# Reshaping a minibinder against FliW

A single tryptophan, set in a strand, marks this binding site on FliW, a flagellar assembly factor from Lachnospiraceae. Around it lie hydrophobic strand residues and loops that mix greasy side chains with arginine and lysine. We follow an 88-residue minibinder as a script alters it, comparing each candidate with the baseline, the best design so far. All structures and all changes in binding described here come from computation, not experiment.

Target sequence: MVEVDTRIFGRIAIEEDKVIRFDHGILGFPDLRDFTLIFNEDKGVESSIKWLQSLQEPAFAMPVMNPDLVVAEYSPNFAADLLKPLGDNLDSENILMFVTVTVPKDITKTTVNLKAPIIVSVENRKAVQLISDDDAYSVKHAIYEQLMAQKAVQA

Starting binder: GERYILDADELLTIDELEKAMEKVLEKVFDGEEARRALRKARDMIKDDFDTVRLKRILAERYQGVPVVIVEAESYDGLPLNYQYVIEQ

The two are predicted to dock like this:
Amino acid sequence: MVEVDTRIFGRIAIEEDKVIRFDHGILGFPDLRDFTLIFNEDKGVESSIKWLQSLQEPAFAMPVMNPDLVVAEYSPNFAADLLKPLGDNLDSENILMFVTVTVPKDITKTTVNLKAPIIVSVENRKAVQLISDDDAYSVKHAIYEQLMAQKAVQA
Amino acid sequence: GERYILDADELLTIDELEKAMEKVLEKVFDGEEARRALRKARDMIKDDFDTVRLKRILAERYQGVPVVIVEAESYDGLPLNYQYVIEQ
């Protein structure tokens, strides 16, 4: 157990195997390398949003989500050498993808950044954030109507 | 000259944030590229908030791709990390 301070969640205890390592940091923050995901167990739209919390900077956390919830067939392209920090076993069963979320004051205008996903190797818990080669993916992709449609199906 | 960072801790209106972004973008990008980047960043932010507490603006060229990052907090203290990939 590692105890860390967070601005949003107070002081928390994190299991060491829940640490996600970004050996090269996140875009714009090369020195922030150790993170954990904090899950929201509540219901509703926000239950799909997780917090990627820095273990080094208590005030730094980014809301993220699984893009599969809001985009059909999300398949960004990357040069193969950019994936090397994740190791050699990168099939779909061994990776998770997250995209950052922007939650404005009017939550119906919530967007995700499909251009720069975060890719996590499940096996070794290492991650990278990469910029996609595909011009079709937007940095401001609206998600509210898709999330509400999913909620209606579950009812 | 491939990277410029503005650190702050100030409550800004969106117009004031735009001016801060312009200063940062002009340090890293040429005039036309800086204006295009500023328009994209402004259009992504302008309807979302009235004010923000600015923490950092960073502009850099990451593997040939222009990237602008604004680290801020909303009026209620929630973190806002805008990562703008400037498309060609």

At the start, the binder's second helix meets target Pro104, Val139 and Lys140. Its fourth strand lies against the target loop from Leu27 to Phe29, and its fifth touches target residues including Met62, Thr102 and Ile131. Every change below is to the binder.

## Candidate 1: D43F and N81S

D43F with N81S gives a poorer predicted binder. In the baseline, Asp43 in the second helix makes a backbone hydrogen bond to target Lys140, and Asn81 in the fifth strand rests on target Met62. The candidate has no reliable bound arrangement, so its contacts cannot be read. Either the bulky ring or the shorter serine could be responsible, and both are dropped.

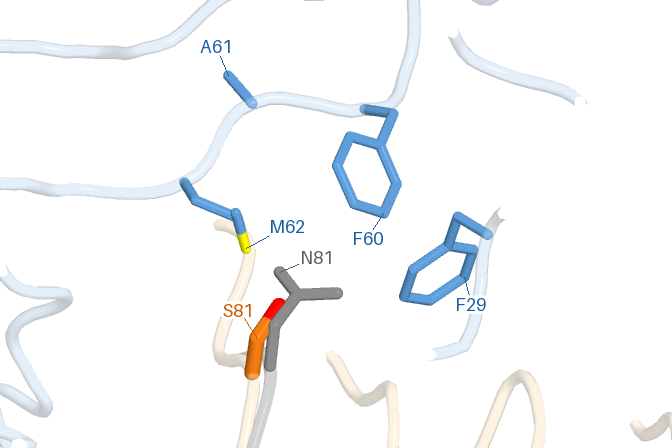
N81S near target Phe60, Ala61 and Met62, with the old side chain gray, the new one orange and target residues blue. Throughout, dashed lines are the polar contacts of just the one model drawn; some don't hold up in repeat predictions, and the text doesn't count them.

## Candidate 2: S74G

With S74G, the modelled interaction gets stronger. Neither serine nor glycine at this loop position holds a steady contact with FliW. The gains appear elsewhere: binder Val67 and Gln83 settle against target Leu27, and binder Leu78 against target Ile8. Glycine allows backbone angles that serine disfavors, which may let the loop and its flanking strands fit better. S74G enters the baseline.

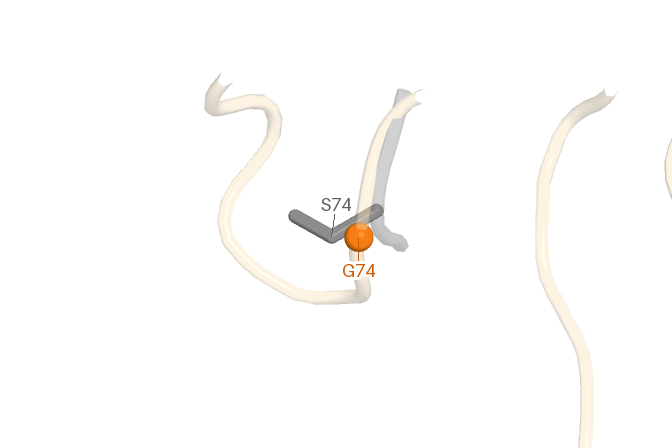
S74G, with no target residue near enough to be drawn.

## Candidate 3: D43Q and Q63I

Predicted affinity decreases sharply with D43Q and Q63I. Binder Asp43 only grazes target Lys140 in this baseline, while Gln63, in a loop, leans on target Leu82. Isoleucine might seem a natural partner for leucine, but the candidate cannot be docked with confidence. Position 43 also loses its negative charge, so the cause is unresolved. Neither change is kept.

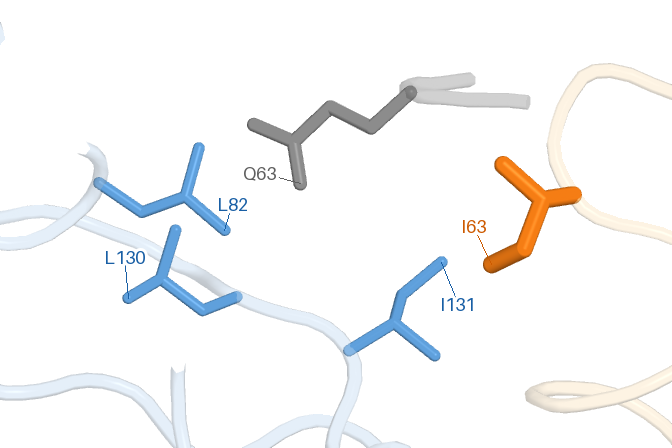
Q63I beside target Leu82, Leu130 and Ile131.

## Candidate 4: M44D, I45Q and V85E

M44D, I45Q and V85E together are predicted to be very harmful. In the second helix, Met44 lies against target Val139 and Lys140, and Ile45 brushes Lys140. In the fifth strand, Val85 fits against target Lys115, Ile131 and Val139. With these hydrophobic residues made polar, no dependable pose remains. Burying carboxylates against greasy surface is a plausible cost, even with lysines nearby. The baseline stands.

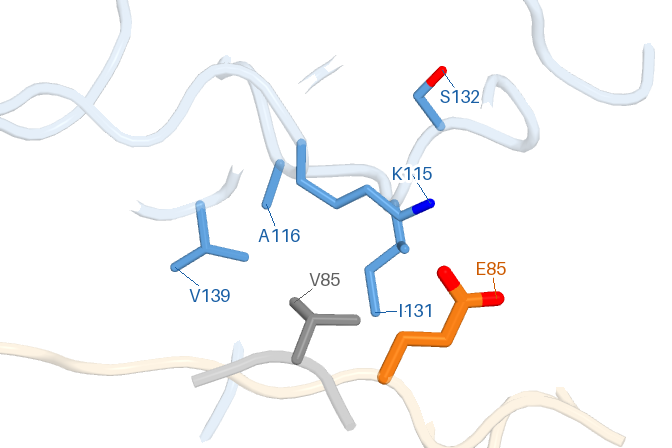
V85E among target Lys115, Ile131 and Val139.

## Candidate 5: E71S and Y82R

The pair E71S and Y82R is predicted to destabilize the complex greatly. Binder Glu71, in the fourth strand, lightly touches target Phe29 and Phe60, and binder Tyr82 sits on target Thr102. The new placement is too uncertain to interpret. Trading a ring for a positive charge may suit this lysine-rich region poorly, but the serine's effect cannot be separated. Both are discarded.

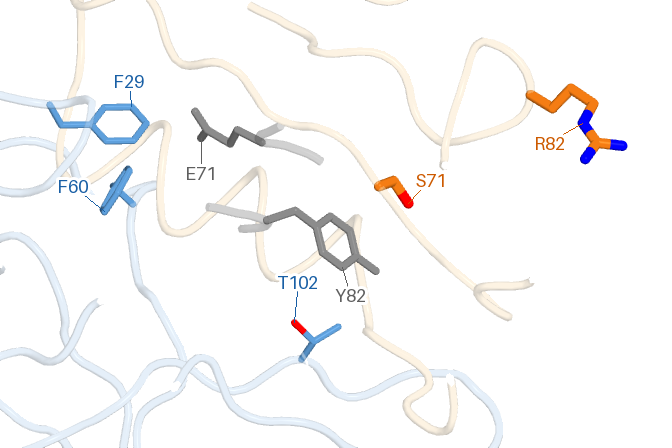
E71S and Y82R with target Phe29, Phe60 and Thr102.

## Candidate 6: I69V

I69V is predicted to be harmless, with no clear benefit. Valine is one methyl group smaller than isoleucine, and from the fourth strand it still covers target Leu27, Gly28 and Phe29. Binder Arg56 gains contact with target Phe29, while binder Arg3 loses its hydrogen bond to the target Gly28 backbone. These may roughly cancel. The baseline keeps Ile69.

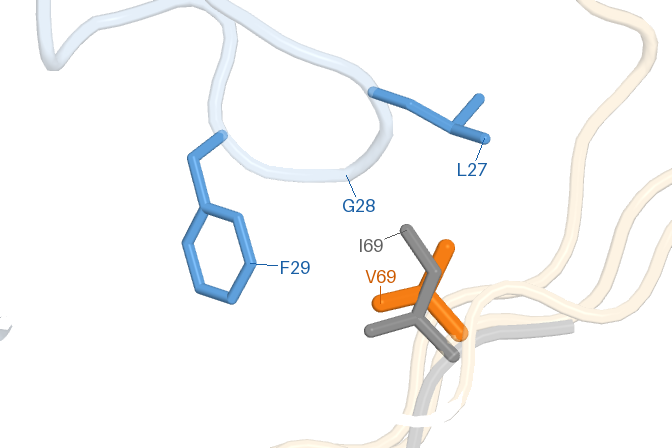
I69V against target Leu27, Gly28 and Phe29.

## Candidate 7: Y82F and Q88L

Y82F plus Q88L makes a better predicted binder. Phe82 rests on target Thr102 as tyrosine did, and the terminal position 88 has no lasting contact before or after.

The binder shifts, however. Its Phe49 reaches target Thr102, and its Arg56 lies on target Phe29 and hydrogen-bonds to the Gly28 backbone. Binder Arg3, Val67 and Ile69 lose contacts with that same target loop. Removing the hydroxyl may ease burial of the ring, though the leucine could also contribute. Both changes carry forward.

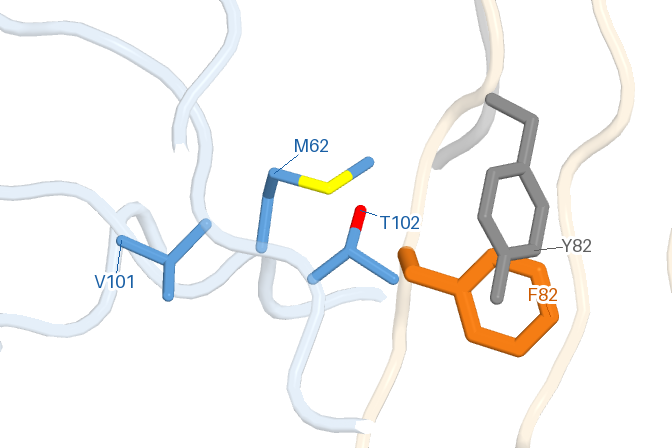
Y82F near target Met62, Val101 and Thr102.

## Candidate 8: I69V

On this baseline, I69V makes the modelled interaction weaker. Valine keeps isoleucine's contacts with target Leu27 and Gly28 and adds Phe29, but the binder moves. Binder Val65, Gly77 and Pro79 gain contacts, while Met44 leaves target Val139 and Lys140, and Phe49 leaves target Thr102. Those distant losses may outweigh the gains. Ile69 stays.

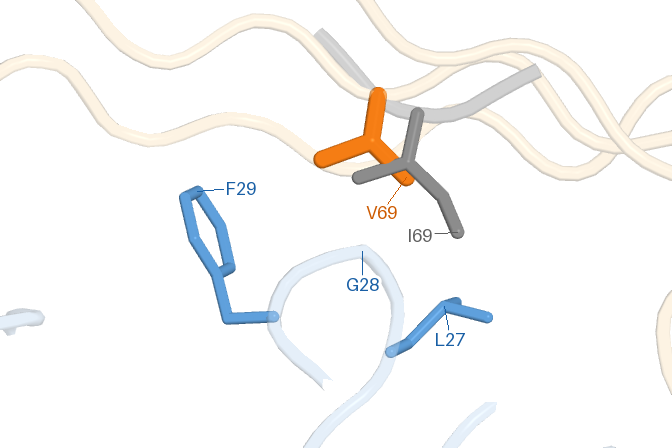
I69V alongside target Leu27, Gly28 and Phe29.

## Candidate 9: F82L and V85N

Predicted affinity decreases with F82L and V85N. Leu82 still meets target Thr102. Asn85 retains valine's contact with target Ile131, adds Val139 and hydrogen-bonds to target Asn113.

Binder Gly77 and Pro79 also gain contacts, but the fifth strand loosens elsewhere: Leu80 leaves target Trp51, Asn81 leaves target Ala61, and Gln83 loses its bond to the target Leu27 backbone. A new hydrogen bond apparently cannot pay for that disturbance. Neither change is adopted.

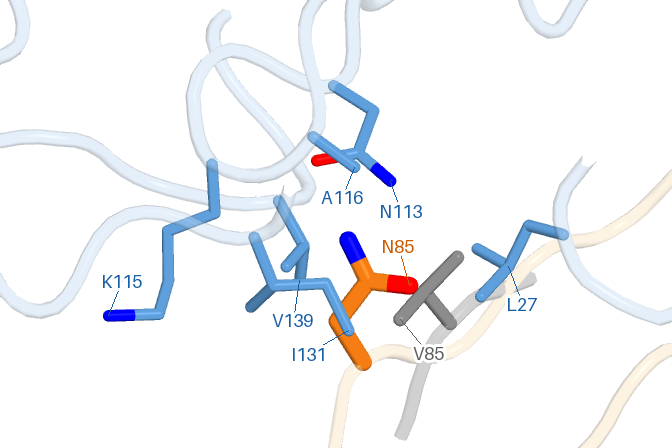
V85N with target Asn113, Ile131 and Val139.

## Candidate 10: P79Y

P79Y leaves predicted affinity about the same. Pro79, in the loop before the fifth strand, skims target Arg7 and Ile8, and tyrosine skims only Arg7. The large ring finds little to bury itself against, which probably explains the lack of effect. Proline is retained.

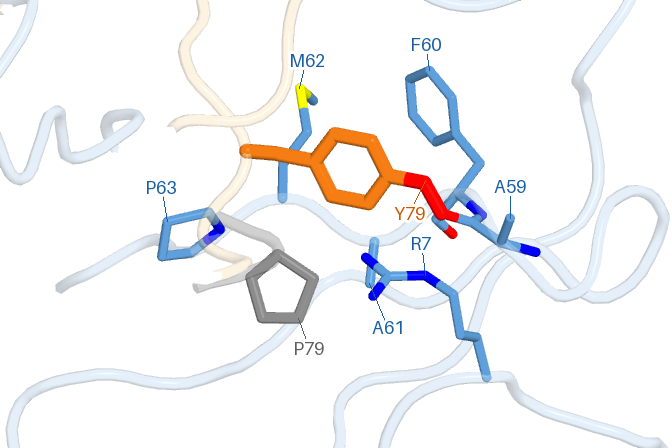
P79Y near target Arg7, Phe60 and Ala61.

## Candidate 11: D48T, R56I and Q83N

Combining D48T, R56I and Q83N yields a far poorer predicted binder. All three original residues are well connected. Asp48, in the second helix, forms a salt bridge with target Lys140. Arg56, in the third strand, pairs with target Asp31 and bonds to the Gly28 backbone. Gln83 hydrogen-bonds to target Gln129 and the Leu27 backbone.

Threonine and isoleucine cannot form salt bridges, and asparagine has a shorter reach than glutamine. Any of these could explain why no convincing complex emerges. The baseline is unchanged.

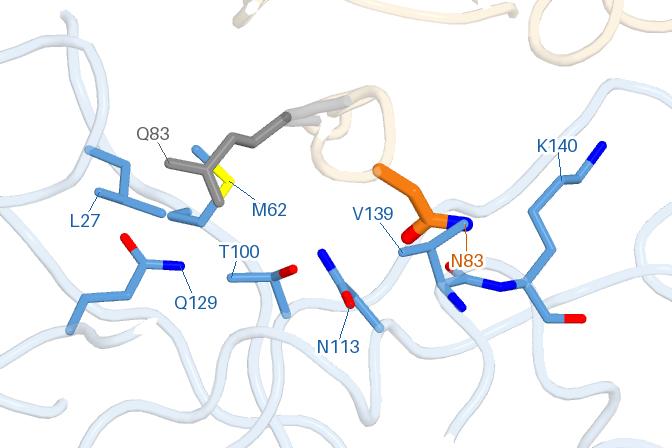
Q83N surrounded by target Leu27, Met62, Asn113 and Gln129.

## Candidate 12: P79W

P79W is predicted to be neutral. Tryptophan lies against target Ile8, which proline only skims, yet the added contact brings no clear advantage. Together with the tyrosine result, this suggests a tolerant position at the rim of the interface. Pro79 remains.

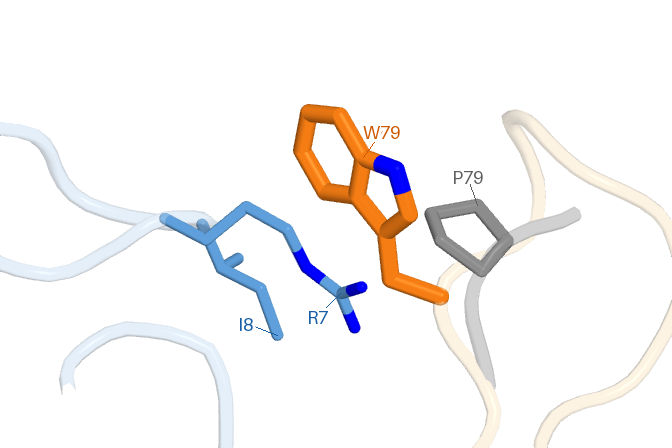
P79W beside target Arg7 and Ile8.

## Candidate 13: K55S, E73D and Y75R

The modelled interaction gets much weaker with K55S, E73D and Y75R. Of the original residues, only Glu73 has a steady target contact, a salt bridge from its loop to Arg7. Aspartate may be too short for that bridge, and an arginine at 75 could be repelled by target Lys105. With no trustworthy pose, these remain guesses. All three are set aside.

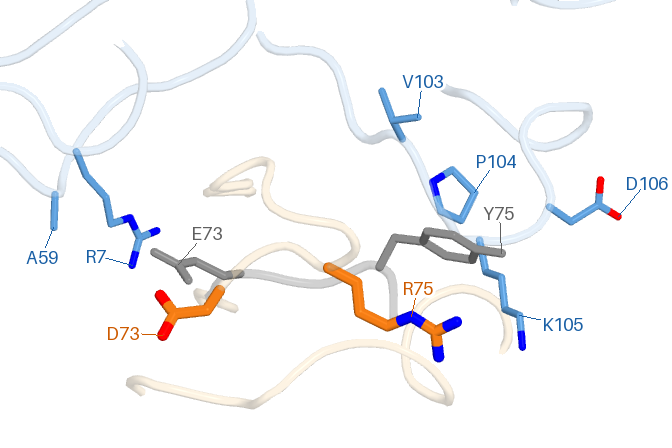
Y75R and E73D with target Arg7, Pro104 and Lys105.

## Candidate 14: N81D

N81D is predicted to stabilize the complex. Asn81 simply rests on target Ala61. Aspartate keeps that contact, adds target Met62, hydrogen-bonds to the Ala61 backbone and forms a salt bridge with target Arg7. Binder Lys55 also gains a bond to the target Ala59 backbone.

This single change adds negative charge while barely altering size, so pairing with the arginine is a likely source of the gain. Asp81 joins the baseline.

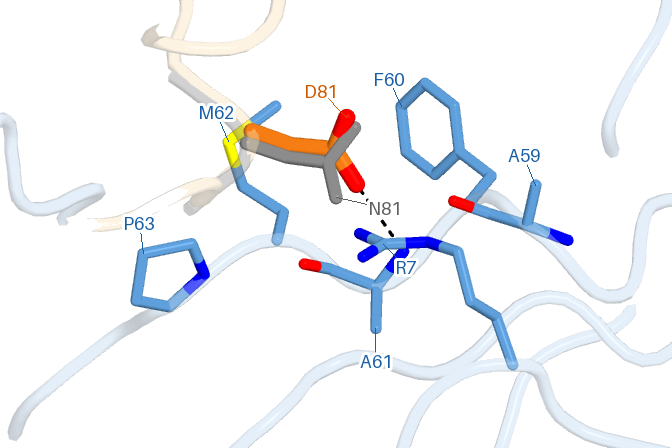
N81D near target Arg7, Ala61 and Met62.

## Candidate 15: I69V

I69V is predicted to be harmful in this setting. Both side chains touch target Leu27 and Gly28, and binder Val67 even gains contact with target Ile131. The contacts do not explain the decline. Isoleucine is kept.

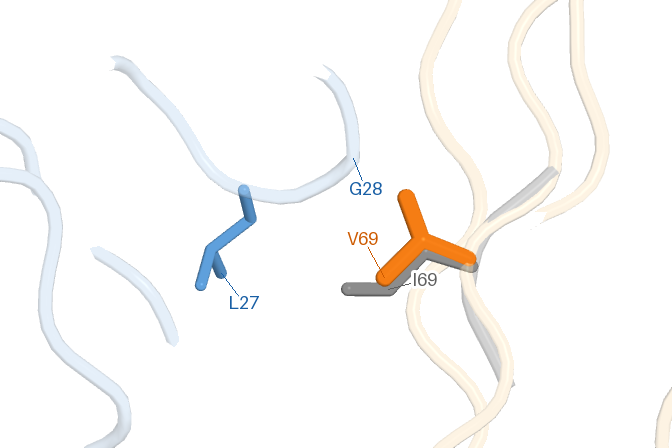
I69V next to target Leu27 and Gly28.

## Candidate 16: K55R, I69M and Y84T

With K55R, I69M and Y84T, predicted affinity decreases steeply. Binder Lys55 bonds to the target Ala59 backbone but sits close to the like-charged Arg7. Binder Ile69 covers target Leu27 and Gly28, and Tyr84 leans on target Thr102.

The candidate has no well-defined binding position. Arginine preserves the charge conflict, methionine is less suited to a strand, and threonine removes a broad ring, so each is a suspect. None carries forward.

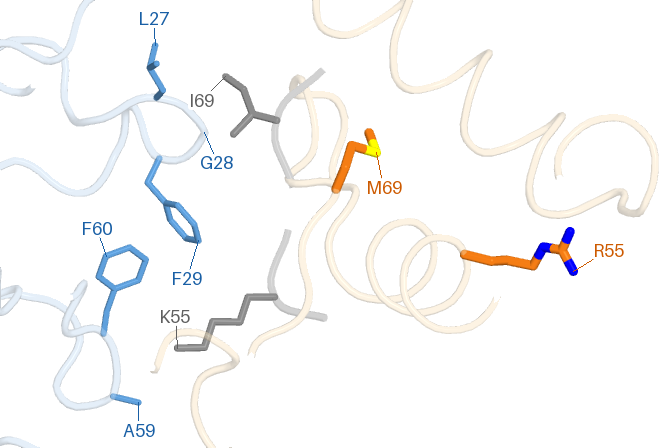
I69M and K55R with target Leu27, Gly28, Ala59 and Phe60.

## Candidate 17: E32D, R61K and I69V

E32D, R61K and I69V together make a far better predicted binder. Positions 32, in the second helix, and 61, in a loop, have no steady target contact before or after.

The binder shifts, and position 69 moves from target Leu27 and Gly28 onto Phe29 and Phe60. Binder Val67 takes over the vacated spot, and Glu71 forms a salt bridge with target Arg7. Binder Asp48 and Asp50 lose links to target Lys105, and Tyr62 loses one to target Ile131.

The new seating may fill the hydrophobic patch better. Since I69V alone never helps in these comparisons, the credit belongs to the combination, and all three changes are kept.

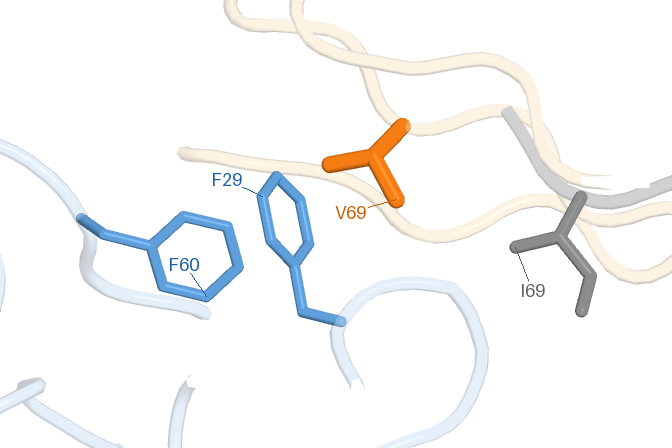
I69V against target Phe29 and Phe60.

## The resulting design

Candidate 17 is the best overall, with a confidently modelled interface and much higher predicted affinity than the start. It carries E32D, R61K, I69V, S74G, N81D, Y82F and Q88L.

Final binder: GERYILDADELLTIDELEKAMEKVLEKVFDGDEARRALRKARDMIKDDFDTVRLKRILAEKYQGVPVVVVEAEGYDGLPLDFQYVIEL

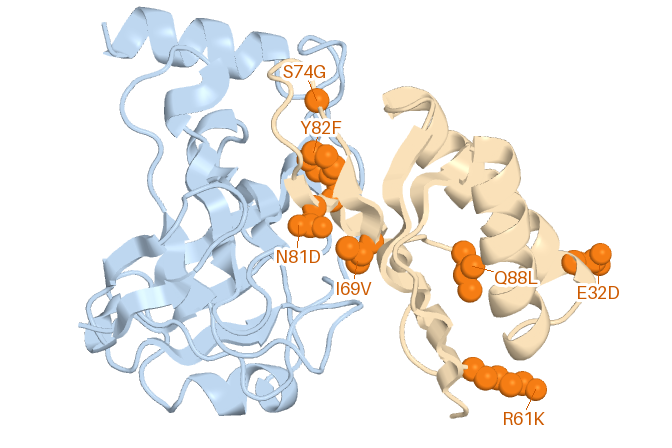
The final complex, with the target pale blue, the binder pale orange and side chains that differ from the start as orange spheres.

## What FliW wants from a binder

The predictions favor hydrophobic side chains across the center of the site. Binder Leu58, Val67 and Val69 cover the target's Leu27 to Pro30 loop and Phe60, while binder Leu78 and Leu80 meet target Ile8 and Trp51. Binder Phe82 sits on target Thr102, and Met44 on target Val139. In the final pose, binder Tyr75 also lies along the target loop around Pro104.

Around this core, they favor complementary charge: acids at binder 47, 48, 71 and 87 facing target Lys109, Lys140, Arg7 and Lys115, and binder Arg56 facing target Asp31. Binder Gln83 and Asp81 supply hydrogen bonds to the target backbone. Aspartate at 81 and glycine at 74 are each predicted to help on their own, although Asp81 no longer bridges to target Arg7 in the final pose.

The models discourage making several hydrophobic contact residues polar at once, or removing salt bridges and hydrogen bonds together. Large rings at binder 79 bring no predicted gain, and valine at 69 is favored only alongside other changes, in a pose that brings it to both target phenylalanines.